# Mutational analysis of a minibinder against a Solanoideae methyltransferase

The target was an S-adenosylmethionine-dependent methyltransferase from Solanoideae, or possibly one domain of it. Its site comprised a β-strand available for backbone pairing, flanked by helices and loops rich in hydrophobic residues.

Target sequence: MQKEMIDGAKEMVIDAIIQKLDIKTILSSSNTFHITELGCSVGPNTFSAMQYIVEALKDKYLLYQDQDINFTNNIPEFQIFFNNHVTNNFNILFRSLPFDRSYYAYGVPGSFYGRLFPSRSIHFVHSSSGINWLSKIPKELVDEKSPAWNKGLIHYVGASNVEVVNAYFAQFEKDMEIFFNVRAEEIVQGGMMVLITAFSGYIRLLKFFGSSLMDLANEGKLDESLVDSFNLHCIIPLLKT

Starting minibinder, 74 residues: MDIMIFIFRNEKGDIEIVIVSPGKNFDEDFDKDFDKDLDKILDKFSDIDPPVKRYLKIILKQAFKFVKKMKKRQ

Backbone model:
Amino acid sequence: MQKEMIDGAKEMVIDAIIQKLDIKTILSSSNTFHITELGCSVGPNTFSAMQYIVEALKDKYLLYQDQDINFTNNIPEFQIFFNNHVTNNFNILFRSLPFDRSYYAYGVPGSFYGRLFPSRSIHFVHSSSGINWLSKIPKELVDEKSPAWNKGLIHYVGASNVEVVNAYFAQFEKDMEIFFNVRAEEIVQGGMMVLITAFSGYIRLLKFFGSSLMDLANEGKLDESLVDSFNLHCIIPLLKT
Amino acid sequence: MDIMIFIFRNEKGDIEIVIVSPGKNFDEDFDKDFDKDLDKILDKFSDIDPPVKRYLKIILKQAFKFVKKMKKRQ
Repeated sequence: MQKEMIDGAKEMVIDAIIQKLDIKTILSSSNTFHITELGCSVGPNTFSAMQYIVEALKDKYLLYQDQDINFTNNIPEFQIFFNNHVTNNFNILFRSLPFDRSYYAYGVPGSFYGRLFPSRSIHFVHSSSGINWLSKIPKELVDEKSPAWNKGLIHYVGASNVEVVNAYFAQFEKDMEIFFNVRAEEIVQGGMMVLITAFSGYIRLLKFFGSSLMDLANEGKLDESLVDSFNLHCIIPLLKT
Repeated sequence: MDIMIFIFRNEKGDIEIVIVSPGKNFDEDFDKDFDKDLDKILDKFSDIDPPVKRYLKIILKQAFKFVKKMKKRQ
């Protein structure tokens, strides 16, 4: 696998850590540095991201030590809290952890649309594509009486009905309000939050999956009402190209 | 607290959006006319589809509220 092609945001995240993180405020009260990966996947990209974040943090500490003779803190120990839904298999996550990792790894089951951590306990939040997942499907999408009924489709991608799009975005707006409010309680003063999102690859997959379900329904191999009730828990902006 | 927003096309042609909130204000006057100021910023990316603009406005509005809340704790 070619690492230099894995994360288009990597250089921006590293630069933000080096240029913007207020390590003096963070270190005044702690020998440990607390990182959470919200809505984590178990792929090598997740663990690559955790590694380059930890390396950038170590570099930041060393740089600050060189520039401030009154700064006597040792490089902290790093704790990473990998968050996922309670229904996901944490065994797969922990079996996939890099052997040569330079951090302590913890599992945190639960929805990031609620509190996951004690107040002012987290120094760095990272989430890659996790916030695109809605807390729930808007009920009007599966209600035959609603103008937002999303008959025969599994997402607003491919839908011409503006009421469907509005229902998805109304739920997303509600979810983002909660997400940011609960993170604000959990993140320390001087802490950092990095949210990364990228969308174009999922649009083609969602269109293909939706049309495949309808092909089965049209062939009588699947009940069309099941397709009509199936909607993905994600928001994907349409790309021009 | 600053909010840094990076909107770019990666090597695959995908739009990536990176939001970094390092605890400094994005703009002191941003709060007074949020939707207008945000539209000015997003209009620099003239080929962004309306659903992407709507997505960004939702996230950025909440990110700004988050920064104000973190500032209030000081």

Initially, the binder's second strand paired with target M193, L195 and T197, while its second helix lay across target F169, F172, M176 and F180. At each step, a script mutated the running best. All structures and binding outcomes described here were predicted by computer rather than measured.

## Step 1: V20→I and R73→V

Engineered into the starting design, V20→I and R73→V roughly preserved predicted binding. Isoleucine kept valine's contacts with target A16, M192 and V194, whereas binder position 73 lost its hydrogen bonds to the backbone of target A184 and I187. The pose shifted, and new contacts elsewhere may have compensated. The starting design remained the running best.

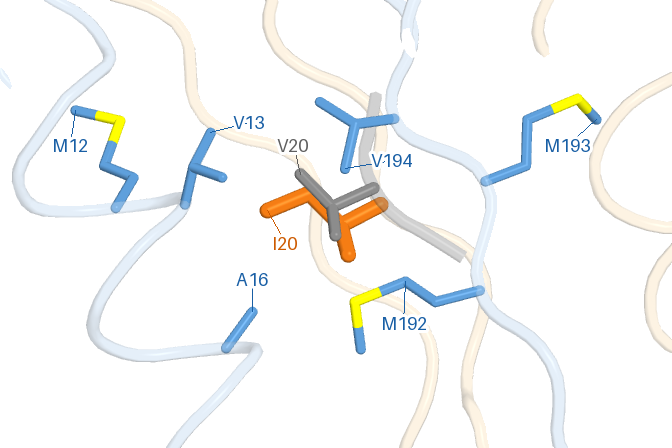
V20→I near target A16, M192 and V194, with the old binder overlaid on the new pose, the old side chain gray, the new one orange and target residues blue. Each close-up shows one of several predicted models, with close polar atoms joined by dashes; the text goes by what most predictions agree on, which may be fewer bonds.

## Step 2: D2→I and V20→T

In predicted binding, D2→I with V20→T made the binder superior to the running best. Aspartate had lacked a steady partner, but isoleucine met target M5, a suitable hydrophobic neighbour. Binder T20 touched target M12 instead of A16, M192 and V194. In the shifted pose, binder M1 and I3 formed backbone hydrogen bonds with target F199 and T197. This pairing plausibly explained the gain, although neither mutation was tested alone. Both were carried forward.

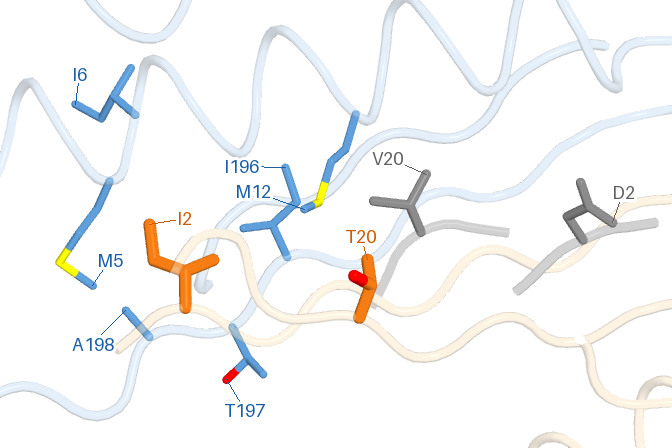
V20→T and D2→I with target M5, M12 and T197, the old binder overlaid on the new pose.

## Step 3: I2→K and M70→Y

The I2→K, M70→Y variant was predicted to be a worse binder than the running best. Lysine still touched target M5 and added a hydrogen bond to its backbone, but tyrosine only grazed target A184 and I187, against which methionine had rested. Either a charge in hydrophobic surroundings or an ill-fitting ring could have been responsible.

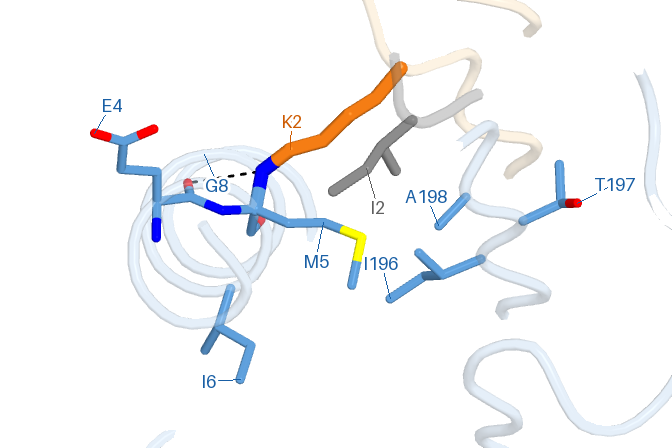
I2→K near target E4, M5 and I196.

## Step 4: I58→H and R73→V

Introduced together, I58→H and R73→V loosened modelled binding. Histidine retained target F172 and E173 but lost M176, valine gave up the hydrogen bond to target A184, and the pose shifted. Since R73→V had been tolerated in step 1, the more polar histidine was the likelier cause, though the backgrounds differed.

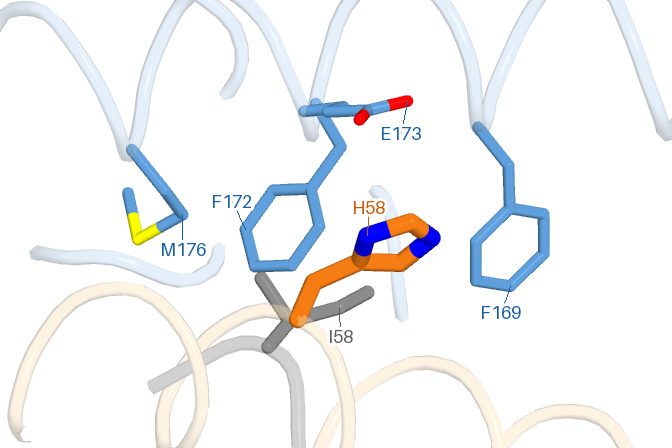
I58→H among target F169, F172, E173 and M176.

## Step 5: D49→I and Y55→R

In computed binding, D49→I with Y55→R left the binder about on par with the running best. Isoleucine settled against target L238 and K240, which aspartate had only brushed. Arginine kept tyrosine's hydrogen bonds to target N132 and T197 but lost its contacts with F199, I235 and P237. Gain and loss may have cancelled, and neither mutation was kept.

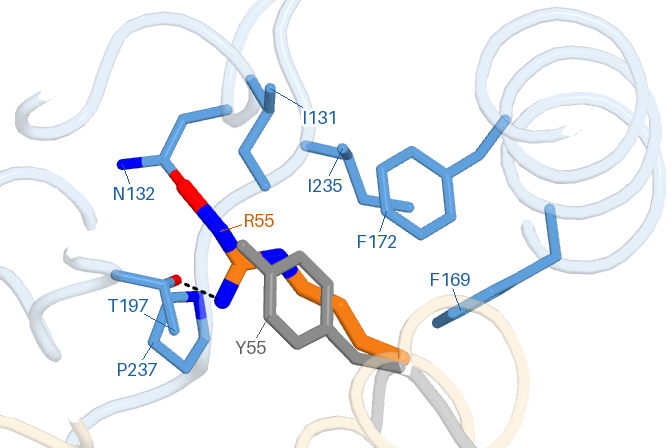
Y55→R near target N132, F172, T197 and P237.

## Step 6: D47→E

The D47→E variant was predicted to bind about as well as the running best and was not retained. Aspartate in this binder loop had no stable target contact, and the longer glutamate scarcely reached target K240, consistent with a peripheral position.

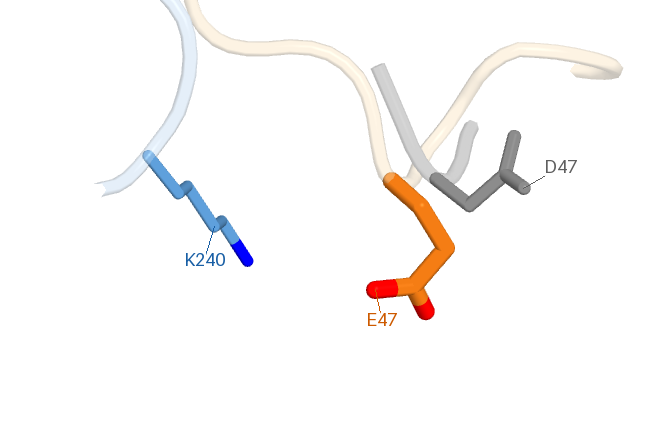
D47→E beside target K240.

## Step 7: I7→Q

Engineered into the running best, I7→Q weakened predicted binding. Isoleucine had lain against target M193 and paired with its backbone, whereas glutamine bonded to the backbone of target K20. The pose shifted, and binder M1 and I3 lost their pairing. The polar side chain apparently drew the strand away from its seat.

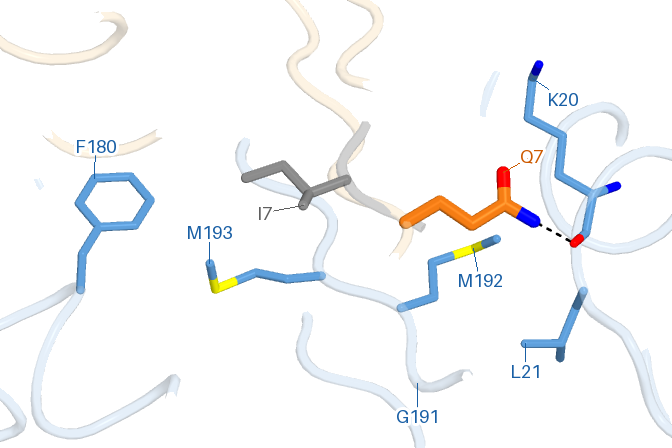
I7→Q near target K20, M192 and M193.

## Step 8: A63→E

In modelled binding, A63→E made the binder far inferior to the running best. Both residues contacted target F180, but the pose shifted and binder R9 lost target G190. These changes alone hardly explained so large a loss. A bulkier, charged group was probably costly to bury against the aromatic ring.

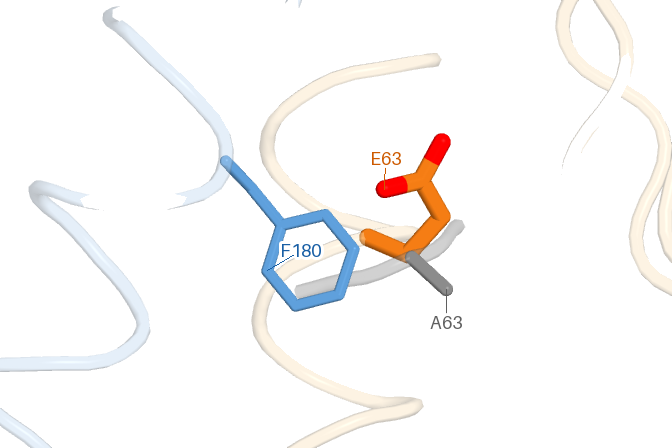
A63→E beside target F180.

## Step 9: M70→V

The M70→V variant was a worse predicted binder than the running best. Methionine had spanned target A184 and I187, while valine reached only A184. Its shorter reach, and perhaps the poor helix propensity of a β-branched residue, could account for the decline.

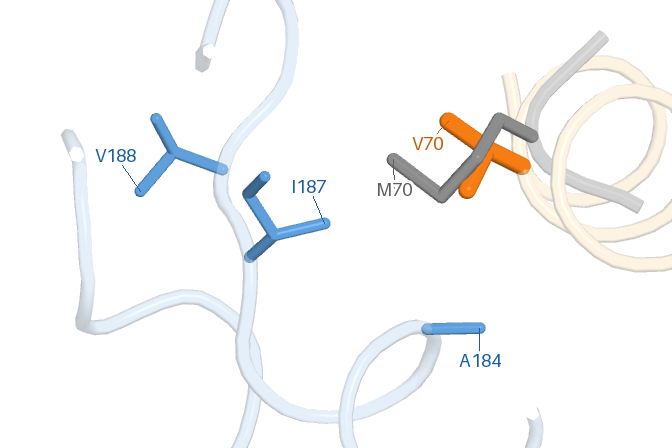
M70→V near target A184, I187 and V188.

## Step 10: F6→S

Built into the running best, F6→S tightened predicted binding and was carried forward. Phenylalanine had engaged target M12, V13, A16 and V194, whereas serine only skimmed A16, M193 and V194. However, binder M4 exchanged target A9 for V13 and V194, and binder I2 gained target M12. Removing the ring seemingly let these neighbours settle onto the hydrophobic surface.

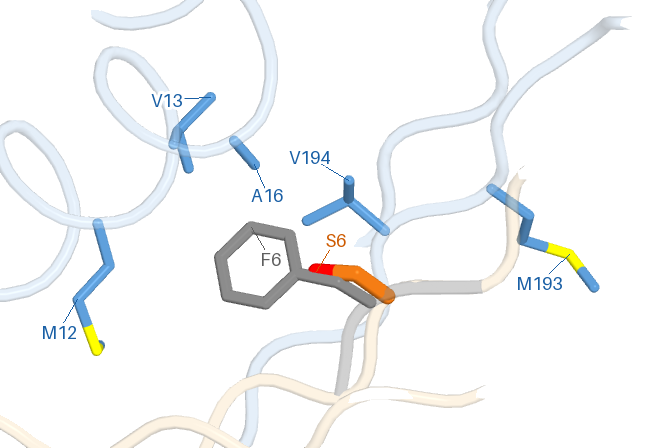
F6→S near target M12, V13, A16 and V194.

## Step 11: M70→S

In computed binding, M70→S left the binder inferior to the running best. Methionine had touched target A184, but serine held no steady contact, and binder R73 lost its salt bridge to target E185. Contacts gained by binder P51 and V52 evidently did not compensate. Like valine, serine was probably too short.

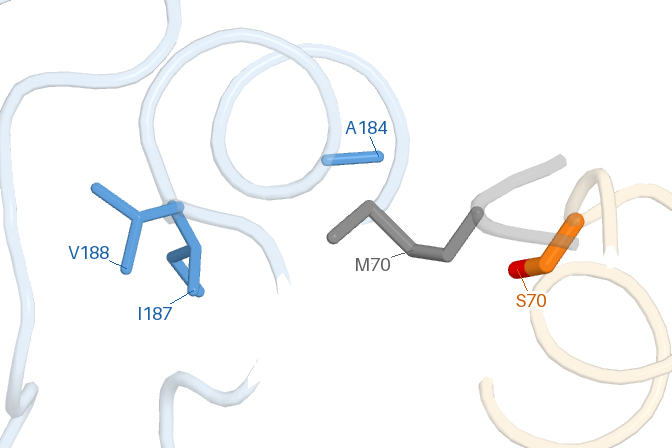
M70→S near target A184, I187 and V188.

## Step 12: F8→M and R9→K

The F8→M, R9→K variant was expected to bind worse than the running best. Binder position 8 moved from target K20 and M192 to G8 and M12, and lysine lost arginine's contact with target G190. Binder M1, I2 and M4 also shed contacts, suggesting a disturbance along the strand that could not be assigned to either mutation alone.

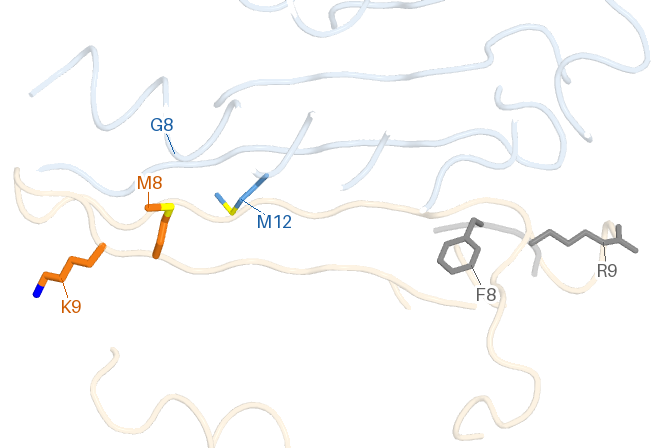
F8→M and R9→K with target G8 and M12, the old binder overlaid on the new pose.

## Step 13: D49→S and F66→Y

Introduced together, D49→S and F66→Y strengthened modelled binding, and both were kept. Serine hydrogen-bonded to the backbone of target L238, where aspartate had used K240. Tyrosine preserved the ring's contacts with target F180, A184, I187 and M193 but lost R183, and binder K69 lost a salt bridge to target E185. The contacts did not explain the improvement or show which mutation supplied it.

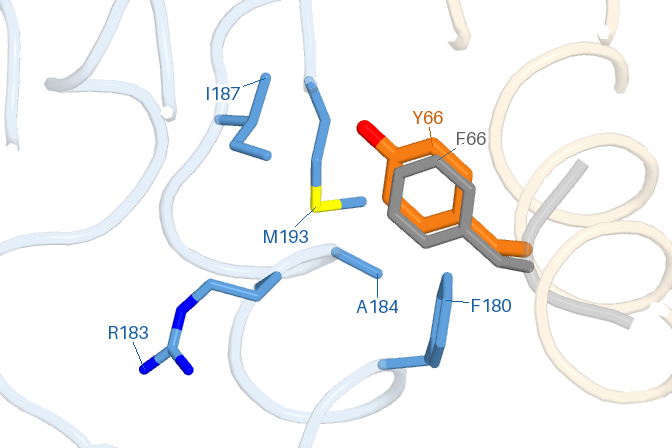
F66→Y among target F180, A184, I187 and M193.

## Step 14: I7→Q and D43→A

In predicted binding, I7→Q with D43→A made the binder far inferior to the running best. The binder adopted a different pose, with the backbone of its residue 7 pairing with target T197 and F199 instead of M193. Binder position 43 had no lasting target contact before or after. Together with step 7, this implicated glutamine, although alanine may have contributed indirectly.

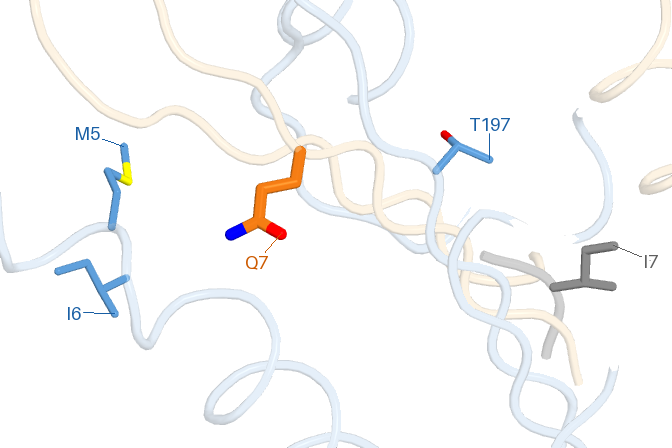
I7→Q with target M5, I6 and T197, the old binder overlaid on the new pose.

## Step 15: M1→L and I2→M

The M1→L, I2→M variant was computed to be about as good a binder as the running best and was not adopted. Leucine reproduced the backbone bond to target F199 and the contacts with F199 and L239. Binder M2 additionally reached target G8, A9 and I196, a gain perhaps offset by losses at binder R9 and Y55.

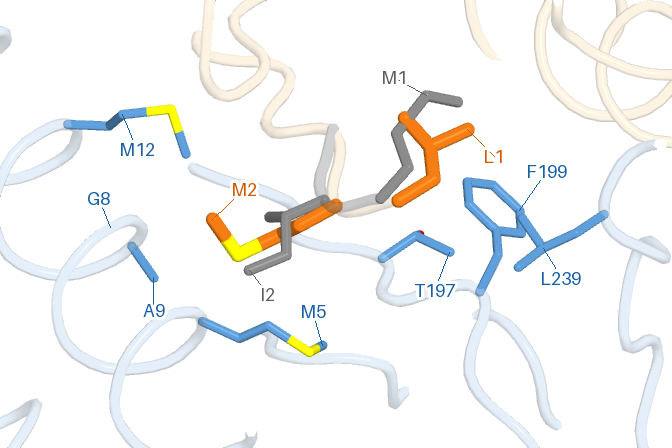
I2→M and M1→L near target M5, M12, F199 and L239.

## The resulting design

The overall best design arose at step 13 and carried D2→I, F6→S, V20→T, D49→S and F66→Y. It was predicted to bind far better than the starting design, with a confidently modelled interface.

Final sequence: MIIMISIFRNEKGDIEIVITSPGKNFDEDFDKDFDKDLDKILDKFSDISPPVKRYLKIILKQAFKYVKKMKKRQ

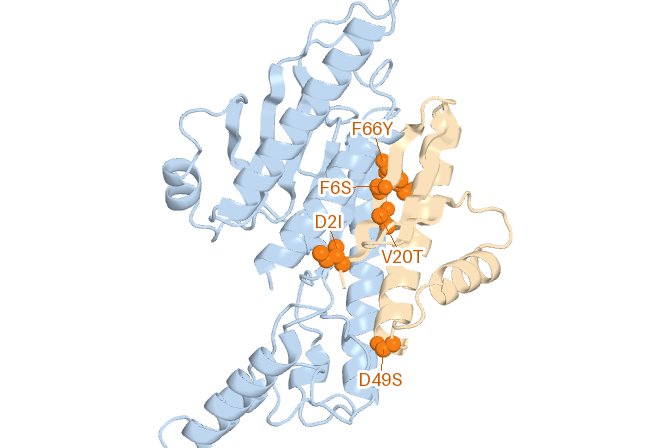
The final complex, with the target pale blue, the binder pale orange and side chains that differ from the start as orange spheres.

## What the target wants from a binder

The predictions favoured a strand in which binder residues 1, 3, 5 and 7 paired with the backbone of target F199, T197, L195 and M193. Hydrophobic side chains suited binder positions 1, 2, 4 and 7, while a small serine outperformed phenylalanine at position 6.

Along the binder's helix, the favoured design placed Y55 within hydrogen-bonding reach of target N132 and T197, and isoleucines at binder positions 58 and 59 against target F172 and M176. It also had a small binder residue at 63 and an aromatic one at 66 against target F180, and a long, flexible methionine at binder position 70 beside target A184. The predictions most clearly disfavoured glutamine at binder position 7, glutamate at 63 and short side chains at 70.